Fitting a nanobody to a helix and a strand

A helix that presents polar side chains beside a strand with greasy ones poses a mixed chemical problem: a binder has to cover hydrocarbon without leaving polar groups buried and unpaired. The target here, an HMA domain-containing protein from Colwellia, offers such a site. All structures and outcomes below are computed, so each change in binding is a prediction and not a measurement.

Target: MSTEIEITVGIFKCQSDQEIFYQRLSEVTGIAKIVHSENRVQIWVNDKQSPQAFKDVSALCDIWHLSFRIIS

Starting nanobody: QVQLVESGGGSAQPGGSLRLSCAVSGSFSSILNAGWFRQAPGKQRELVARINSGDGSTNYADSVKGRFTISRDNGWNTVYLQSNSLKPEDSAVYYCNVFVFYAESGTYERYWGQGTQVTVSS

In silico complex, binder last:
Amino acid sequence: MSTEIEITVGIFKCQSDQEIFYQRLSEVTGIAKIVHSENRVQIWVNDKQSPQAFKDVSALCDIWHLSFRIIS
Amino acid sequence: QVQLVESGGGSAQPGGSLRLSCAVSGSFSSILNAGWFRQAPGKQRELVARINSGDGSTNYADSVKGRFTISRDNGWNTVYLQSNSLKPEDSAVYYCNVFVFYAESGTYERYWGQGTQVTVSS
């Protein structure tokens, strides 16, 4: 089972900033899948790593000044 | 789809060395990073080493720094973990991992191998 997180992204300052953001997301152990569509980034997190993954995603969103919500 | 096959595990004496290999196959646009994780019985899976494709930067768990080295061939067909100065606490199942990008769908997806056992006797 997996939990979905949705991050609301705005306009990245540049392409390299966007690439760094996705690299940082991919470093969160519990993230299995990331899909970017328009102004949203959907992330699927494995149930076993969900608590730590939520902490890591929250910290990352704070750095990028982004909001997120847990969908399921 | 991507398949990962680990090899090179086995038994070692304390102070010995093993070289783990991870064969990467399948279809994808690019690799963001590759890594090695390990899990001992009753413990959570932990990062051992990661290498990023862009700048080649690496991350290591504090417990393996100076002893383990992650690397890969030029085409990312194989990812390696050179494990030196092995200790009994290094005993675990080691899992290879990649995070890949699919340009057509804008999707990033993580894949895991099935694991290879490393056992360091005392």

Residues are numbered sequentially along each chain, not by an antibody scheme, and every edit is to the binder. Its CDR1 and CDR2 loops face the target helix around Gln23, Ser26 and Glu27, while CDR3 runs along the target's loop and strand from Ile31 to His36. The starting nanobody is the best design so far until a variant beats it.

What do N52V, F99S and G106Q do together? In CDR2, Asn52 rests on target Gln23. In CDR3, Phe99 sits against target Ser26, Ile31 and Ile34, and Gly106 grazes the strand. Prediction: the set is strongly deleterious, and no reliable binding mode emerges. Losing a ring that covers two isoleucines is a plausible cause, though no edit is isolated.

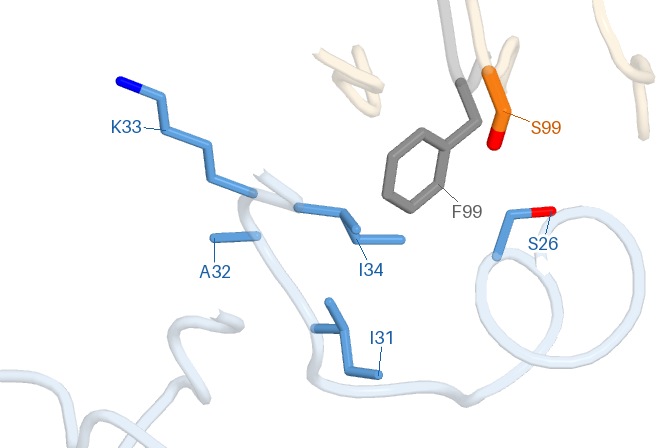
F99S beside target Ser26, Ile31 and Ile34, with the old side chain gray, the new one orange and the target's residues blue. In every panel, a dashed line is a polar contact in that particular model; the description keeps to bonds found in a majority of the models.

How about N52S with D55I? Asn52 leans on target Gln23, while Asp55, also in CDR2, has no lasting contact. Prediction: the pair is neutral and is not kept. Ser52 and the backbone of binder Leu32 hydrogen bond to Gln23, and Ile55 stays clear of the target. One small polar residue apparently substitutes for another.

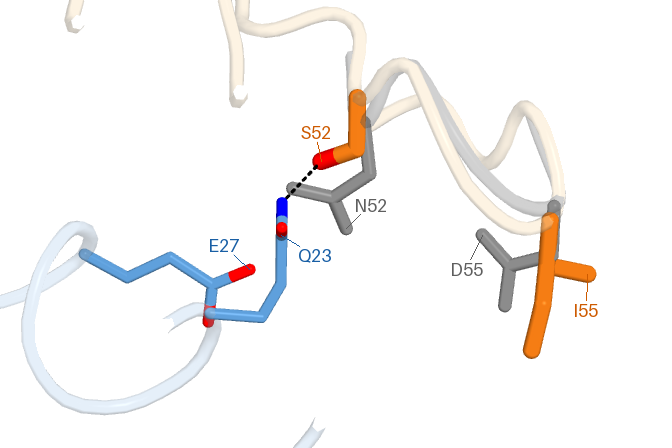
N52S and D55I with target Gln23 and Glu27.

What follows from N52F, Y108S and R110K? Asn52 meets target Gln23. In CDR3, Tyr108 lies on target Tyr22 and Ile34 and pairs backbones with Ile34. Arg110 does likewise with target Ala32 and also hydrogen bonds to the backbone of Ser26, Val28 and Ile31. Prediction: the modelled interface deteriorates sharply, leaving no dependable arrangement. Serine probably cannot replace the ring's packing, but the other edits may share the blame.

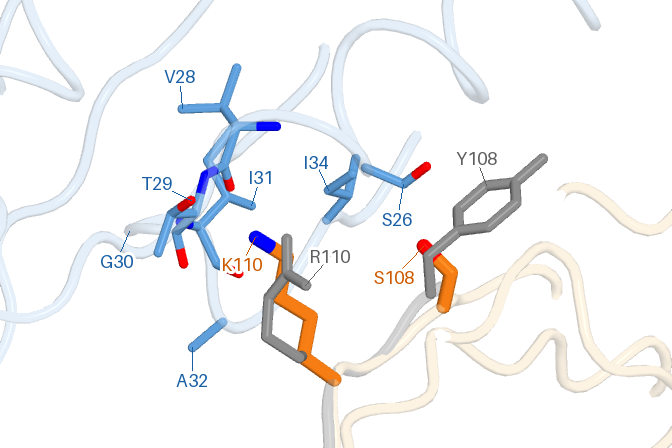
R110K and Y108S overlaid on the earlier pose, near target Ser26, Ile31, Ala32 and Ile34.

And Y108E with R110G? Tyr108 and Arg110 hold target Ile34 and Ala32 through both packing and backbone bonds. Prediction: this is deleterious. The binder shifts, with Glu108 pairing its backbone with target His36 and Gly110 with Ile34. CDR3 has slipped two residues along the strand, perhaps because the old side chains set its register.

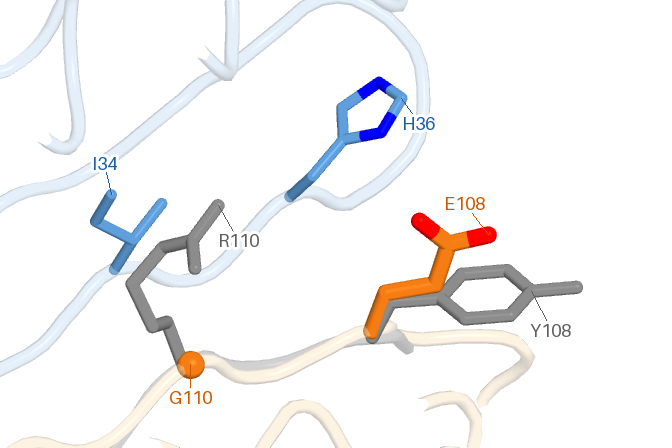
R110G and Y108E, with the old binder overlaid, beside target Ile34 and His36.

What happens with N52H and G106Y? Asn52 touches target Gln23, and Gly106 only skims target Ile34, Val35 and His36. Prediction: the pair is beneficial and becomes the best design so far. His52 keeps Gln23 and adds packing and a hydrogen bond with target Glu27. Tyr106 rests on His36 and pairs with its backbone. Either the extra hold on the helix or the longer strand pairing could account for the gain.

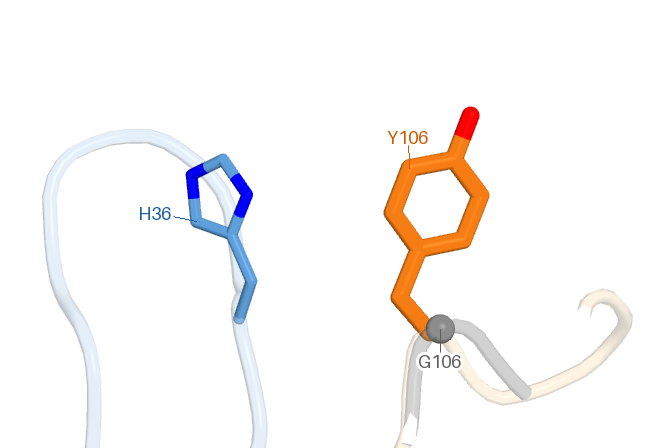
G106Y beside target His36.

What comes of F101Y, Y106G and Y108F? Phe101 in CDR3 has no regular partner, Tyr106 lies on target His36, and Tyr108 covers target Tyr22 and Ile34. Prediction: the effect is neutral, so nothing is adopted. Tyr101 stays out of contact, Gly106 retains the backbone bond, and Phe108 keeps tyrosine's contacts. Neither the ring at 106 nor the hydroxyl at 108 seems essential.

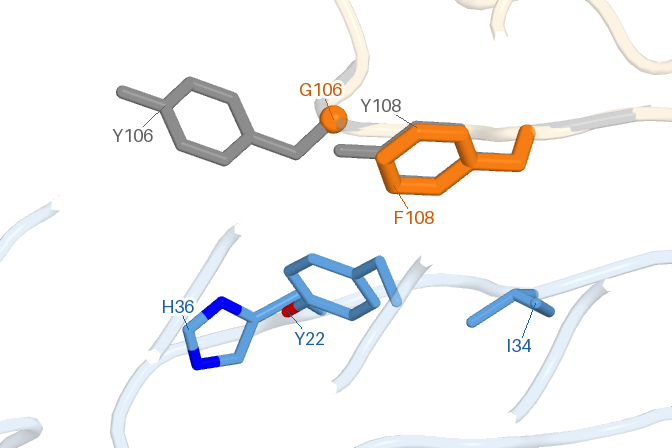
Y108F and Y106G with target Tyr22, Ile34 and His36.

How do F99I and R110E fare? Phe99 contacts target Ser26, Ile31 and Ile34, while Arg110 bonds to the target backbone between helix and strand. Prediction: they are severely deleterious, with no convincing complex. Isoleucine may underfill the ring's space, and glutamate would face backbone carbonyls to which it cannot donate hydrogen bonds.

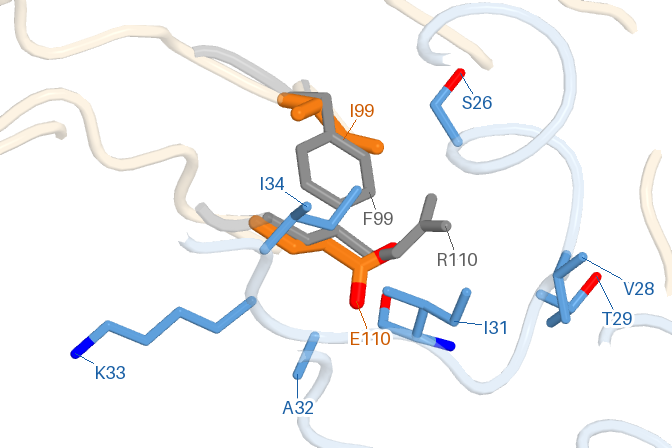
R110E and F99I overlaid on the earlier pose, near target Ser26, Val28, Ile31 and Ile34.

What if F99I comes with N59Y? Phe99 sits on the target's Ser26, Ile31 and Ile34, and Asn59 in CDR2 just brushes target Glu27. Prediction: the modelled interface deteriorates greatly and no trustworthy pose is found. F99I is common to this trial and the previous one, suggesting that hydrophobicity alone is insufficient at 99.

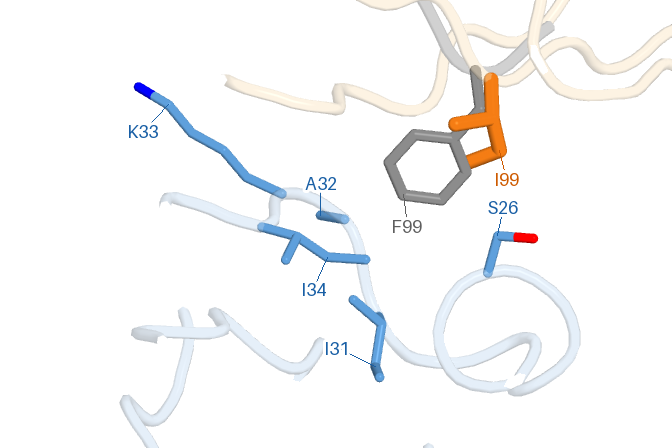
F99I with target Ser26, Ile31 and Ile34.

What do T107V and Y108S bring? Thr107 lies against target Lys33 and Val35, and Tyr108 against target Tyr22 and Ile34. Prediction: the combination is strongly deleterious. Val107 preserves threonine's contacts, and binder Arg50 gains a bond to the backbone of target Glu27. Ser108 still holds Ile34 but no longer reaches Tyr22, which makes the missing ring the likelier cause.

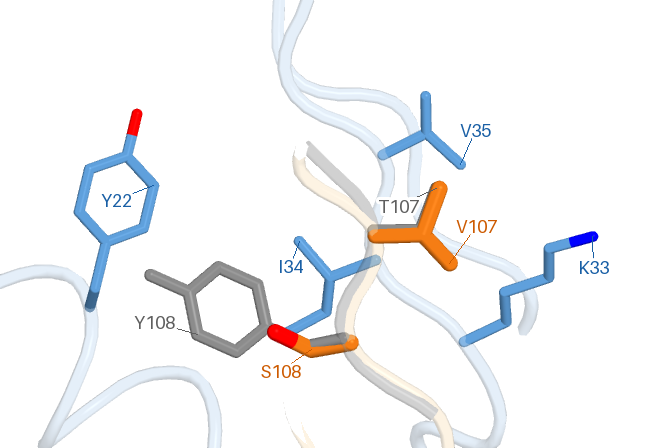
Y108S and T107V with target Tyr22, Lys33, Ile34 and Val35.

What about H52N, D55I and Y106G? His52 engages target Gln23 and Glu27, Asp55 is at the fringe of Gln23, and Tyr106 rests on target His36. Prediction: the modelled interface deteriorates. Asn52 hydrogen bonds to both helix residues but loses the packing on Glu27, Ile55 touches nothing steadily, and Gly106 keeps only its backbone bond. Since the other two edits appeared in neutral trials, suspicion falls on losing histidine.

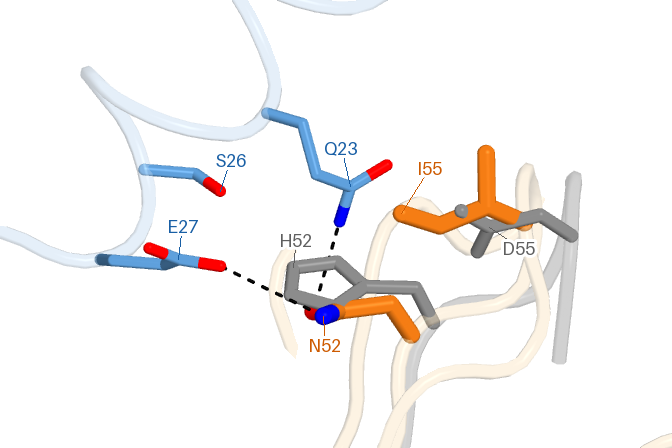
H52N and D55I near target Gln23, Ser26 and Glu27.

Where do F99Y, T107D and E109S lead? Phe99 covers target Ser26, Ile31 and Ile34, Thr107 meets target Lys33 and Val35, and Glu109 hardly reaches target Ala32 and Lys33. Prediction: they are heavily deleterious, and the binder finds no well-defined position. A hydroxyl among isoleucines or a charge against valine could each be costly.

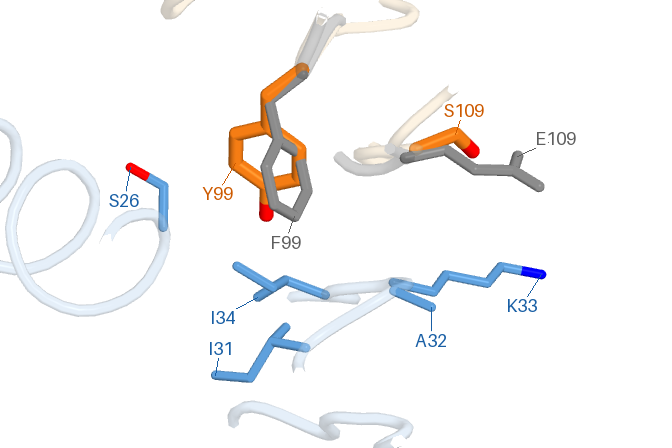
F99Y and E109S overlaid on the earlier pose, near target Ser26, Ile31, Lys33 and Ile34.

What is the effect of H52R, F99W and Y108W? His52 hydrogen bonds to target Glu27, while Phe99 and Tyr108 share target Ile34, the former also touching Ser26 and Ile31 and the latter Tyr22. Prediction: the modelled interface improves, making this the best design so far. Arg52 forms a salt bridge with Glu27. Trp99 extends to target Ala32 and Lys33 and hydrogen bonds to the Ser26 backbone, and Trp108 adds target His36. Binder Leu32 and Asn33 also gain bonds to target Gln23. Broader rings and a matched charge probably help, though the credit cannot be divided.

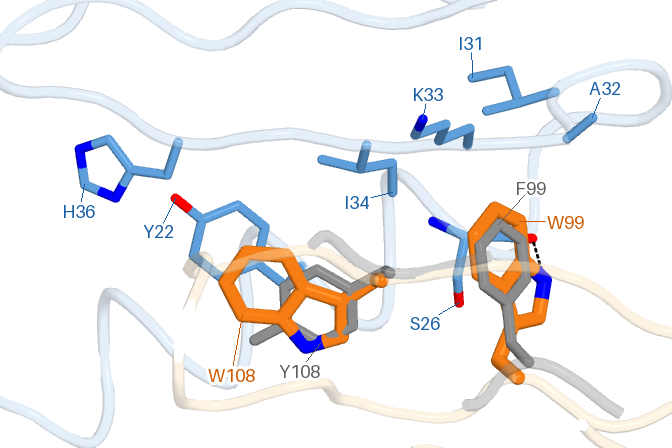
F99W and Y108W with target Tyr22, Ser26, Ile31, Ile34 and His36.

How does the design take R52Y and T107W? Arg52 pairs with target Glu27, and Thr107 touches target Lys33 and Val35. Prediction: the edits are markedly deleterious. Trp107 keeps the same neighbors, but Tyr52 offers a hydrogen bond in place of the salt bridge, and binder Leu32 and Asn33 let go of target Gln23. A looser grip on the helix may outweigh the new contacts of binder Arg110 with target Thr29.

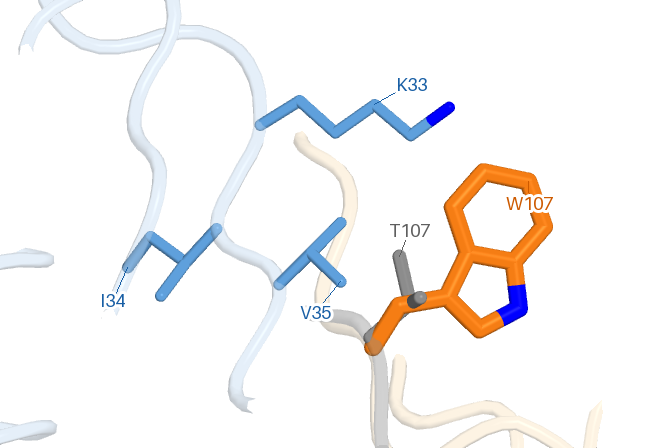
T107W beside target Lys33, Ile34 and Val35.

What do R50H and S105K change? Arg50 in CDR2 lies against target Glu27, and Ser105 in CDR3 skirts target Val35 and His36. Prediction: the pair is deleterious. His50 still touches Glu27, Lys105 remains peripheral, binder Glu109 gains a salt bridge with target Lys33, and binder Arg110 reaches target Thr29. These contacts do not explain the decline, although less positive charge near Glu27 might.

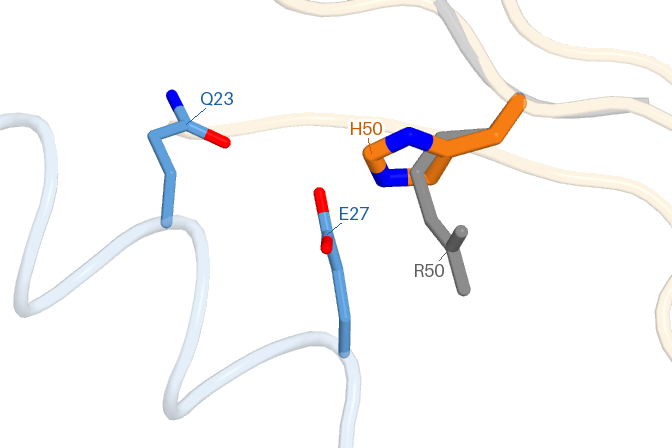
R50H with target Gln23 and Glu27.

What results from L32S and W108I? Leu32 in CDR1 rests on target Gln23 and bonds to it through its backbone, while Trp108 spans target Tyr22, Ile34 and His36. Prediction: the modelled interface deteriorates badly, with no credible pose. Both edits shrink side chains, plausibly weakening the hold on helix and strand at once.

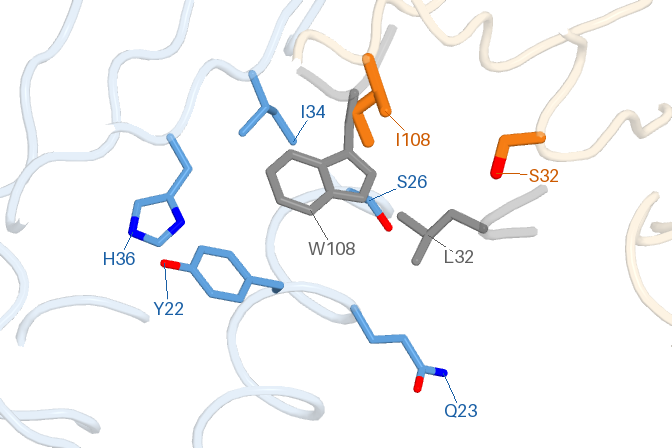
W108I and L32S with target Tyr22, Gln23, Ile34 and His36.

And Y106G with W108L? Both Tyr106 and Trp108 lie against target His36, and Trp108 also covers Tyr22 and Ile34. Prediction: this is deleterious. The backbone bonds survive and Leu108 still meets Tyr22 and Ile34, but neither new residue packs on His36. Uncovering that histidine is a likely cost.

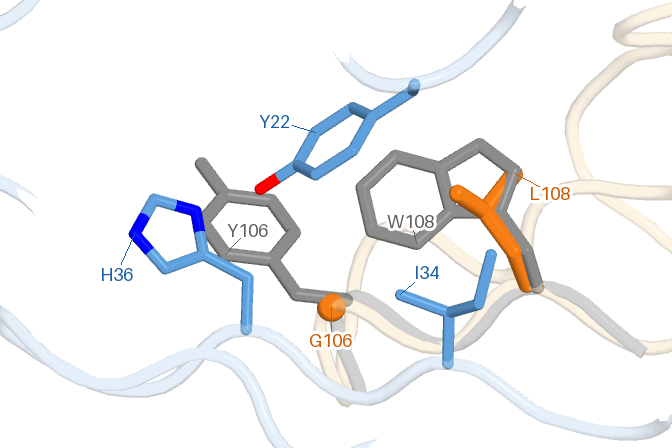
W108L and Y106G with target Tyr22, Ile34 and His36.

What happens under R52Q, Y106W and E109Y? Arg52 makes its salt bridge with target Glu27, Tyr106 sits on target His36, and Glu109 is at the edge of target Ala32 and Lys33. Prediction: the modelled interface deteriorates. Trp106 adds target Gln18 and Tyr109 bonds to Lys33, but Gln52 has only a hydrogen bond to Glu27. Binder Leu32 and Asn33 release target Gln23, as they did with Tyr52, hinting that Arg52 supports those contacts.

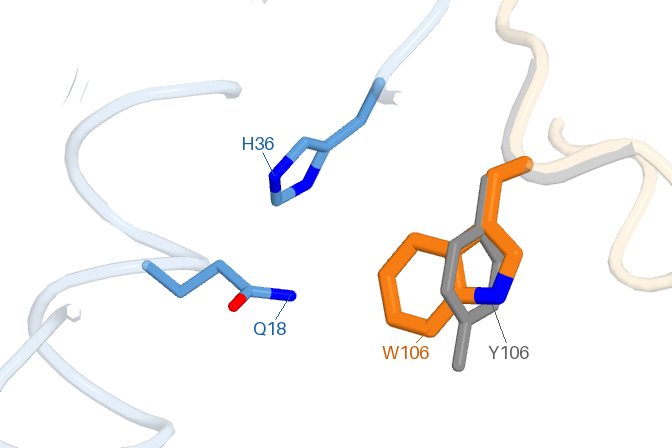
Y106W with target Gln18 and His36.

What do F28Y, Y106Q and R110L do? Phe28 in CDR1 has no steady contact, and Tyr106 rests on target His36. Arg110 packs and pairs backbones with target Ala32 and bonds to the backbone of Ser26 and Ile31. Prediction: the set is beneficial and is carried forward. Tyr28 stays off the target, Gln106 retains the His36 contacts, and Leu110 keeps only those with Ala32. The contacts offer no clear explanation, though leucine may be cheaper to bury than arginine.

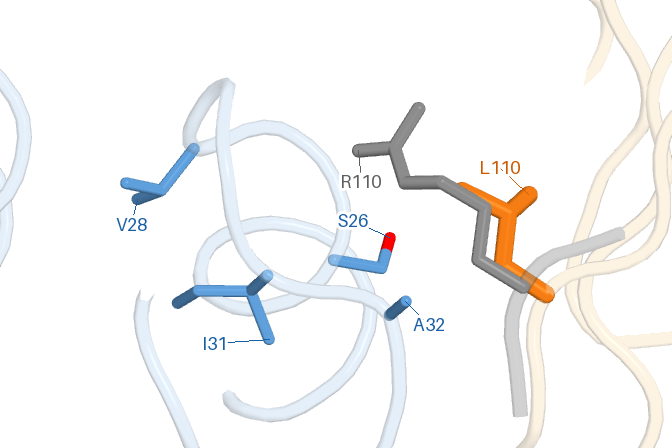
R110L with target Ser26, Val28, Ile31 and Ala32.

That variant is the best overall. It carries F28Y, N52R, F99W, G106Q, Y108W and R110L, has a confidently modelled interface, and is predicted to be far better than the start.

Final nanobody: QVQLVESGGGSAQPGGSLRLSCAVSGSYSSILNAGWFRQAPGKQRELVARIRSGDGSTNYADSVKGRFTISRDNGWNTVYLQSNSLKPEDSAVYYCNVWVFYAESQTWELYWGQGTQVTVSS

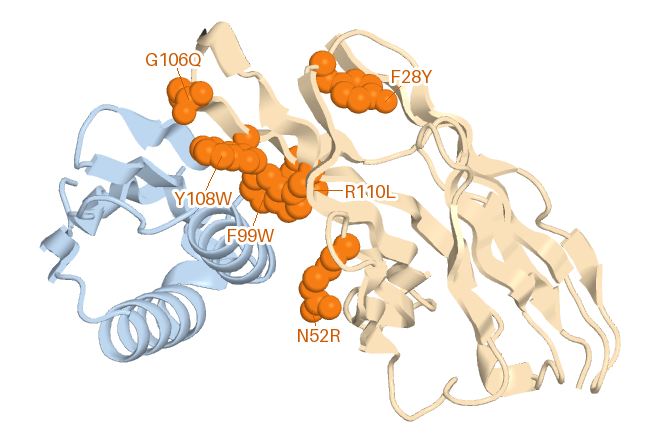
The final complex, with the target pale blue, the binder pale orange and the side chains that differ from the start as orange spheres.

The predictions favor a CDR3 that pairs its backbone with the target's Ala32, Ile34 and His36, supported by two large rings. Tryptophan at binder position 99 covers the target from Ile31 to Ile34 and bonds to Ser26, and tryptophan at 108 spans Tyr22, Ile34 and His36. Position 106 accepts tyrosine or glutamine, 107 is best left as threonine on this evidence, and 110 can be leucine. On the helix, the predictions favor arginines at binder positions 50 and 52 beside target Glu27, even with target Arg24 near the latter, and binder Leu32 and Asn33 holding target Gln23.

Since edits came in groups, the warnings are inferences. The predictions discourage serine, isoleucine or tyrosine at 99, nonaromatic residues at 108, and giving up the salt bridge at 52. Extra contacts at the rim do not appear to compensate for weakening these core positions.